# Designing a minibinder against a bacterial histidine phosphatase

A pocket lined with arginines and histidines poses a chemical problem: a binder that covers it displaces water from polar groups and must offer them new partners. Here the pocket belonged to a bacterial histidine phosphatase family protein, and its rim mixed charged residues with exposed nonpolar ones.

Target sequence: MKTLILVRHAKSSWKDETLSDFDRPLSKRGKKDAPFMGKLLKKNGIKPDLVVASSAIRALETAEVICKEMDFPKEKLIYDKKLYAAGDDDIIRVINSVNDSVENLMIIAHNPGLTDLANMLSDKFIDNIPTAGVVELKFDESWADVRSQCCTFVSFEYPKKYQDK

Starting minibinder sequence: MTFEELVKMIGKAKDDKEAFFEVIKAILRKAKNEPLSEEDRKYIRIAADRLSDFEHLITKRQHRIIFRRLSGGYKNFNEEEFDKLTKE

Folding the sequences together gives this model.
């Protein structure tokens, strides 16, 4: 049994207009939401064996915070530039390269590729994965065999779900 | 104007709702009418990703429809329909 955890980076900042899109960091809201979601994932028993994140600054910062909250060792966090602004097909290629000794894989990346991927992999329809949103999927095959409709939907979590106002 | 330049203009719209919609409209028009390289598709995906940063300017319905158009629906883009959508 393998688990795939899809994470969209937390909200980014537009405060510094001189930065490229790649270099935009987390906003104040993103810095609040990322540790909240990290704590939620830990509380829910999510324990990744491998975390692969887009190297864009907002995704890097999200990954560092979430991994810290989940007690995932920072030295095992992998950054992959191929995940930056990737479509679902490029995200699949990253997943297909993962060693089968990994049982719990976390991917931290961007929309629309993540939303498209989540909808491709299971029969659950998700209109949009919001920033810091997390989709959990499971399947019983090799990472090399991840493809359309191969997963069972487990859960969809996001910060607003816990902000009752 | 390139897709990269248009994406940079999204950030410069800030709190100007009309400017924001004009930039999105320009992206969709260009995406409908031109053959697209992989790099072009990447910038269009960046535009779709950025919509969440402008939730204060647009309705949930506007966000949903624009997201779908930018996520691969741009060949069916209709400017009149977009103009009506942005007046909601």
């Amino acid at each position: 049994m393998k688990t795939l955890i899809l994470v969209r980076h937390a909200k980014s900042s537009w405060k510094d207009e001189t930065l490229s899109d790649f270099d935009r960091p987390l906003s104040k809201r993103g810095k609040k939401d990322a540790p909240f979601m990290g704590k939620l994932l830990k509380k829910n028993g999510i324990k990744p064996d491998l975390v692969v994140a887009s190297s864009a600054i907002r995704a890097l910062e999200t990954a560092e915070v979430i991994c810290k909250e989940m007690d995932f060792p920072k030295e095992k966090l992998i950054y992959d530039k191929k995940l930056y602004a990737a479509g679902d097909d490029d995200i699949i290629r990253v997943i297909n390269s993962v060693n089968d000794s990994v049982e719990n894989l976390m991917i931290i990346a961007h929309n629309p590729g993540l939303t498209d991927l989540a909808n491709m992999l299971s029969d659950k329809f998700i209109d949009n994965i919001p920033t810091a949103g997390v989709v959990e999927l499971k399947f019983d095959e090799s990472w090399a065999d991840v493809r359309s409709q191969c997963c069972t939907f487990v859960s969809f979590e996001y910060p607003k779900k816990y902000q009752d106002k | 104007m390139t897709f990269e330049e248009l994406v940079k203009m999204i950030g410069k719209a800030k709190d100007d709702k009309e400017a924001f919609f004009e930039v999105i409209k320009a992206i969709l028009r260009k995406a409908k009418n031109e053959p697209l390289s992989e790099e072009d598709r990447k910038y269009i995906r960046i535009a779709a990703d950025r919509l969440s940063d402008f939730e204060h300017l647009i309705t949930k319905r506007q966000h949903r429809i624009i997201f779908r158009r930018l996520s691969g629906g741009y060949k069916n883009f209709n400017e009149e329909e977009f103009d009506k959508l942005t007046k909601e």

All structures and binding effects described here were computed, and none was tested experimentally.

The 88-residue binder met the target mainly through helices 3 and 4. On helix 3, Asp49 reached toward the target's Arg8, His9 and Arg58, while Asp53 engaged its Ser12, Trp14 and Arg24. Helix 4 lay across the target's Pro112. Each design was made from, and compared with, the best one so far, called the baseline.

## Ser52 to Trp and Phe67 to His

This pair was predicted to impair binding severely. Ser52, on helix 3, had hydrogen bonded to the target's Arg8 and, through its backbone, to Lys11. Tryptophan gave up those bonds, lying against Arg8 and bonding to Asn128 instead. On helix 4, Phe67 had covered the target's Asn111, Pro112 and Thr115, whereas the more polar histidine made no lasting contact. Either substitution could have been costly, and both were dropped.

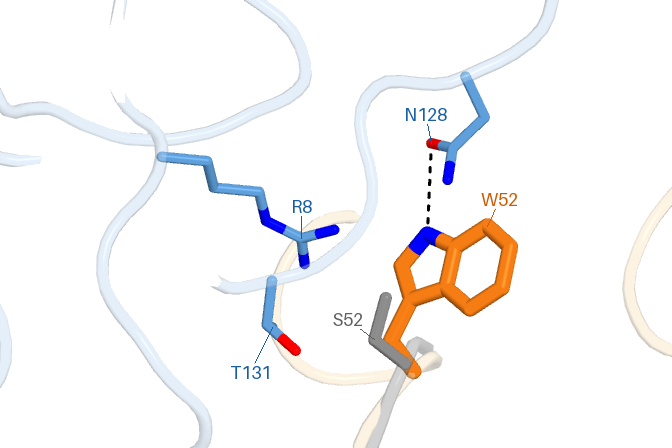
Ser52 to Trp near the target's Arg8, Asn128 and Thr131, with the old side chain gray, the new one orange and target residues blue. Dashes in these pictures mark polar contacts in a single prediction; the text counts only contacts that most of the models share.

## Ile46 to Trp and Arg50 to Leu

With these helix 3 substitutions, the binder was predicted to bind more weakly. Ile46 had rested against the target's Asp21 and Ala85; tryptophan added a hydrogen bond to Asp21 but left Ala85. Leucine kept Arg50's contact with the target's Trp14 while losing its salt bridge to Asp21. The new bond evidently did not compensate, though the loss could not be assigned to either position. The baseline stayed.

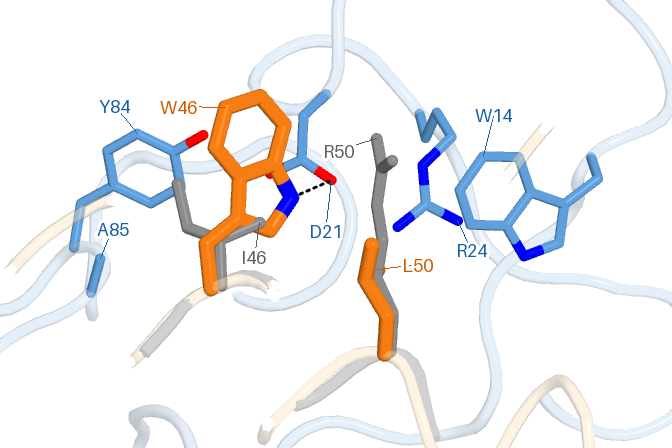
Ile46 to Trp and Arg50 to Leu, with the target's Trp14, Asp21, Arg24, Tyr84 and Ala85.

## Arg45 to Lys

Predicted binding became much weaker. Arg45, on helix 3, had lain along the target's Ala85, Ala86, Gly87 and Pro112, hydrogen bonding to the backbone of Ala85. Lysine kept the charge and much of the packing but lost Ala85 altogether. This suggested that the reach and hydrogen-bonding geometry of the guanidinium group mattered beyond its charge. The binder's Asp49 gained a bond to the target's His110 without rescuing the design, so arginine was retained.

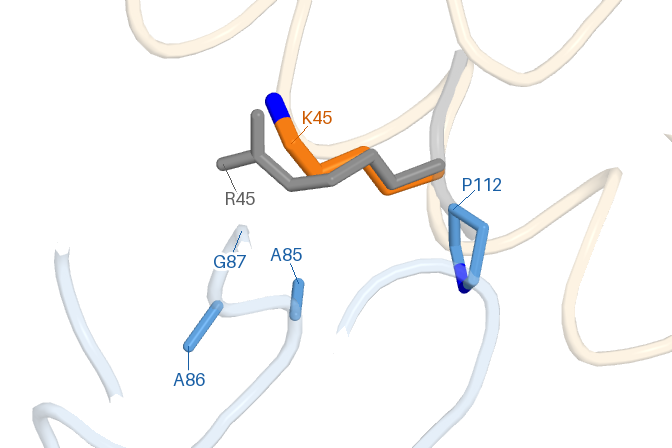
Arg45 to Lys beside the target's Ala85, Ala86, Gly87 and Pro112.

## Ile46 to Leu and Phe67 to Tyr

Together, these substitutions were predicted to impair binding. Leucine preserved Ile46's contacts and added the target's Tyr84. Tyrosine hydrogen bonded to the backbone of the target's Pro112 but no longer covered Asn111 or Thr115. Satisfying the hydroxyl may have pulled the ring from a better position, although leucine's different branching could also have contributed. Neither was kept.

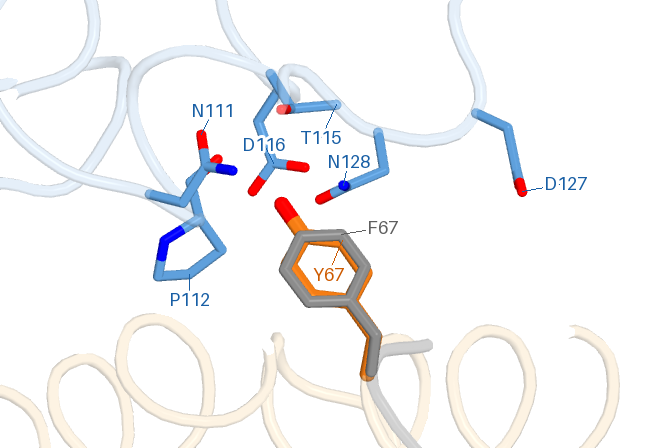
Phe67 to Tyr near the target's Asn111, Pro112 and Thr115.

## His63 to Asn

This substitution left predicted binding essentially unchanged. His63, on helix 4, had only grazed the target's Asn128, and the shorter asparagine had no consistent partner. Such a marginal contact probably contributed little. The bond from the binder's Asp49 to the target's His110 appeared again, but the baseline was not replaced.

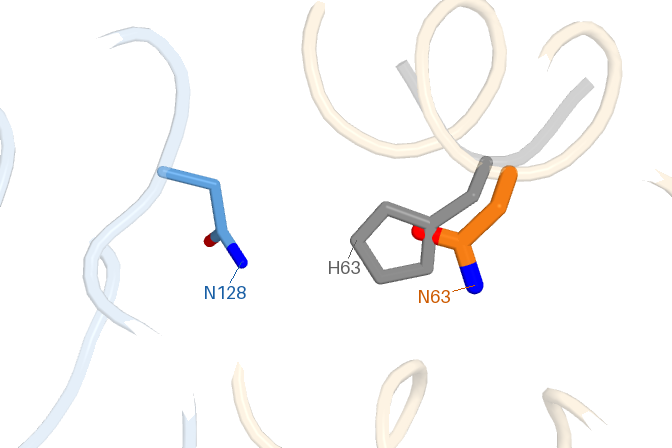
His63 to Asn beside the target's Asn128.

## Lys42 to Arg and Phe54 to Glu

The pair made little difference to predicted binding. On helix 3, arginine lay against the target's Tyr84 and Ala85 as Lys42 had, both side chains offering a long aliphatic stem. Glutamate lost Phe54's contact with the target's Trp14. That aromatic contact therefore seemed dispensable, unless the arginine offset its loss. Neither substitution was carried forward.

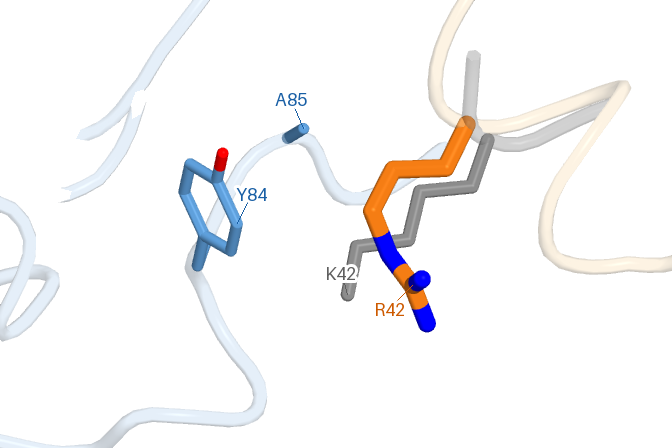
Lys42 to Arg against the target's Tyr84 and Ala85.

## Ser71 to Trp

A large loss of binding was predicted. Ser71, on helix 4, had sat against the target's Pro112. Tryptophan kept that contact and added a hydrogen bond to the target's Asp116, but its neighbors suffered: binder Phe67 lost Asn111 and Thr115, and binder Arg45 lost Gly87. The bulky ring probably disturbed the fit around it, so serine remained.

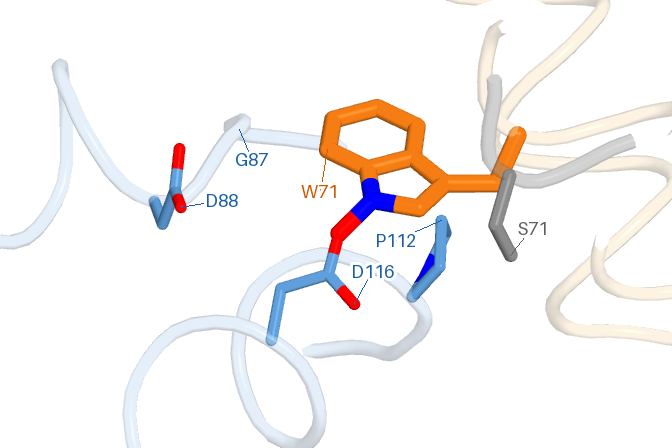
Ser71 to Trp among the target's Gly87, Asp88, Pro112 and Asp116.

## Ser52 to Arg

The resulting binder was predicted to bind far more weakly and was discarded. Serine had bonded to the target's Arg8 and Lys11, but with arginine the complex could not be modeled reliably, leaving no new contacts to interpret. A positive charge beside those basic residues may have been unfavorable. Since the design with neutral tryptophan here also fared poorly, size was another plausible cause.

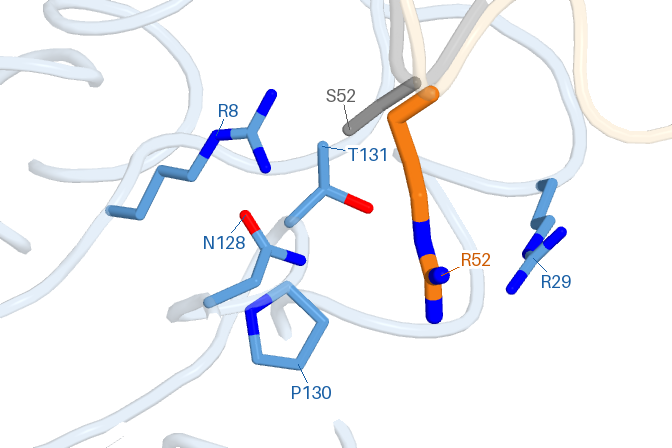
Ser52 to Arg near the target's Arg8, Asn128, Pro130 and Thr131.

## Lys14 to Arg and Phe67 to Leu

Weaker binding was predicted for this combination. Lys14, in a binder loop, had formed a salt bridge with the target's Glu17; arginine lost it and merely brushed Trp14. Leucine at 67 only skimmed the target's Pro112, Asp127 and Asn128, suggesting that a hydrophobic side chain could not simply stand in for a flat ring. With contacts lost at both positions, the cause remained ambiguous, and the baseline stood.

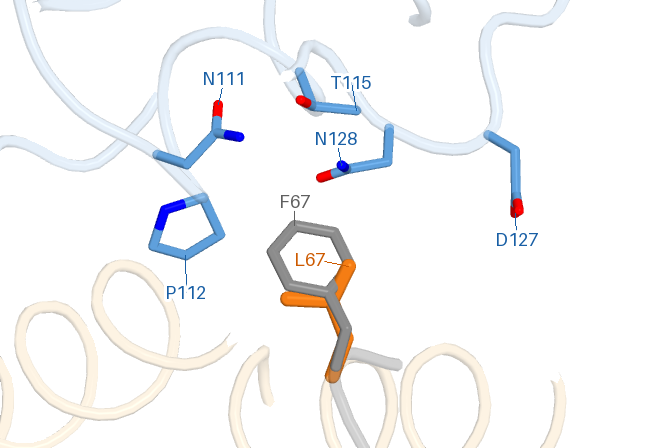
Phe67 to Leu near the target's Asn111, Pro112, Thr115, Asp127 and Asn128.

## Lys42 to Glu and Phe67 to Gln

These substitutions were predicted to impair binding. Glutamate at 42 still touched the target's Ala85 but lost Tyr84. The flexible, polar glutamine at 67 made only glancing contact with the target's Pro112, Thr115 and Asn128, and both substitutions were set aside. Every replacement of Phe67 had reduced its packing and accompanied a predicted loss, although none was made alone.

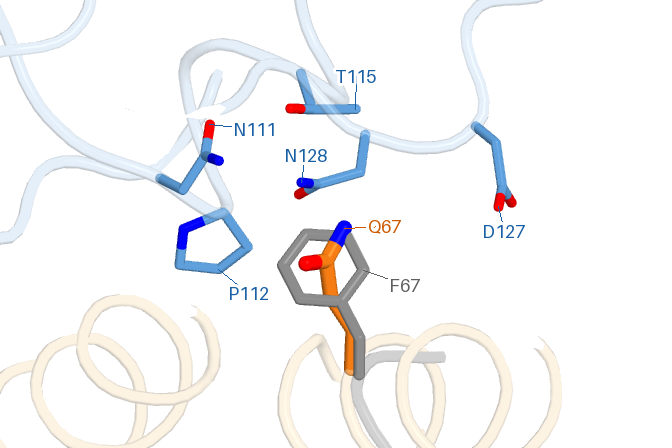
Phe67 to Gln near the target's Asn111, Pro112, Thr115 and Asn128.

## Asp49 to Ser and Ser52 to Tyr

Predicted binding fell sharply. Asp49 had formed salt bridges with the target's Arg8 and Arg58 and hydrogen bonds with His9 and the backbone of Asn111. The new design gave no dependable binding arrangement and was dropped. Serine removed a charge well matched to the pocket, but tyrosine also put a large side chain at position 52, which could have been damaging enough by itself.

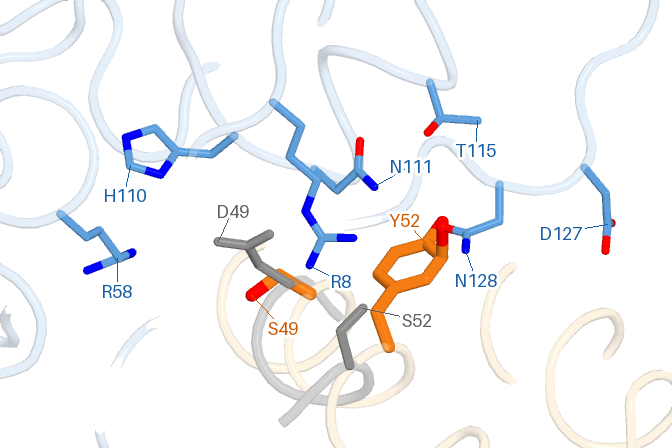
Asp49 to Ser and Ser52 to Tyr, with the target's Arg8, Arg58, His110 and Asn111.

## Arg50 to Trp and Phe54 to Ala

The binder was predicted to bind about as tightly as the baseline. Tryptophan exchanged Arg50's salt bridge to the target's Asp21 for a hydrogen bond, packed against Trp14 and Arg24, and removed a positive charge from beside Arg24. Alanine lost Phe54's contact with Trp14. These effects may have canceled, or each may have been small. The starting design remained the baseline.

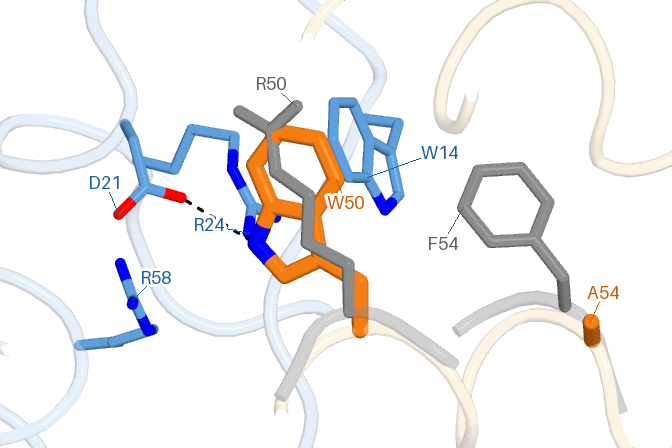
Arg50 to Trp and Phe54 to Ala, with the target's Trp14, Asp21, Arg24 and Arg58.

## Arg29 to Glu

This charge reversal on binder helix 2 was predicted to improve binding, and it became the baseline. Neither residue made steady contact with the target. Elsewhere, binder Arg50 now lay against the target's Arg58 and binder Asp49 bonded to His110, but that bond had also appeared in designs that were no better. The contacts thus did not explain the gain. A more negative binder may have suited the basic pocket at long range.

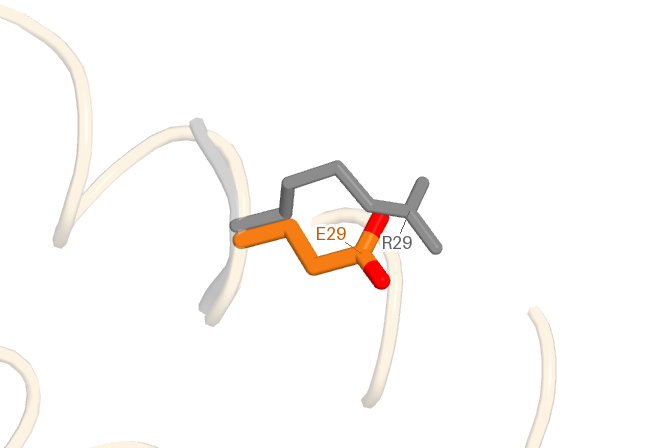
Arg29 to Glu on the binder, with no target residue close enough to be drawn.

## Arg50 to Ala and Arg69 to Asn

This design was predicted to bind more tightly than the Glu29 baseline, and both substitutions were carried forward. Arg50 had bonded to the target's Ser12 and Asp21, but at the price of sitting near its positively charged Arg24 and Arg58. Alanine touched only Trp14, while binder Ile46 gained packing on Tyr84 and binder Asp53 on Ser12.

Relief of repulsion may have helped. However, leucine and tryptophan had also removed that charge, in other pairings, without a net gain. Position 69, on helix 4, had no steady target contact before or after, yet it too lost a positive charge, so neither substitution could take sole credit.

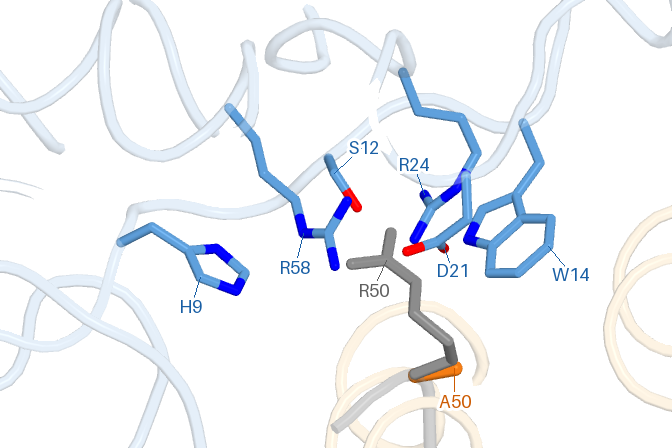
Arg50 to Ala among the target's Ser12, Trp14, Asp21, Arg24 and Arg58.

## Val7 to Ile

No appreciable change in binding was predicted. Val7, on helix 1, had just reached the target's Trp14, and the slightly larger isoleucine packed against it. This extra nonpolar contact apparently added little, and valine was kept.

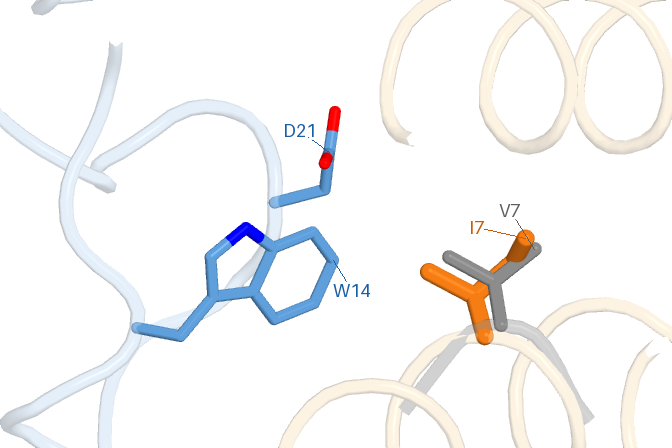
Val7 to Ile near the target's Trp14 and Asp21.

## What the predictions favored

The best design combined Arg29 to Glu, Arg50 to Ala and Arg69 to Asn. It was predicted to bind much more tightly than the starting binder, with a confidently modeled interface.

Final sequence: MTFEELVKMIGKAKDDKEAFFEVIKAILEKAKNEPLSEEDRKYIRIAADALSDFEHLITKRQHRIIFRNLSGGYKNFNEEEFDKLTKE

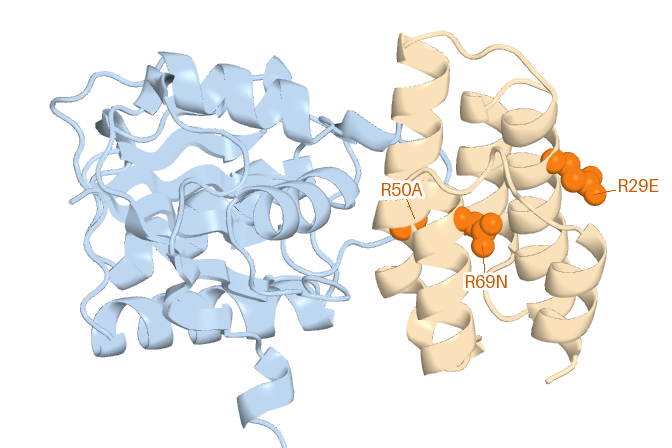
The final complex, with the target pale blue, the binder pale orange and side chains that differ from the start shown as orange spheres.

The predictions favored keeping the polar core on helix 3. Asp49 supplied a carboxylate for the target's Arg8, Arg58 and pocket histidines. Asp53, never varied, served its Ser12, Trp14 and Arg24. Single substitutions gave the clearest support for arginine at binder position 45, bonded to the target's Ala85 backbone, and for small serines at 52 and 71. Paired substitutions pointed less firmly to phenylalanine at 67, over the target's Pro112, and isoleucine at 46. Positions 7, 54 and 63 appeared more tolerant.

The models argued against bulk at 52 or 71, and against trading established packing for a new hydrogen bond. They favored a binder with less positive charge, including alanine at 50 beside the target's arginines, provided that Arg45 stayed in place.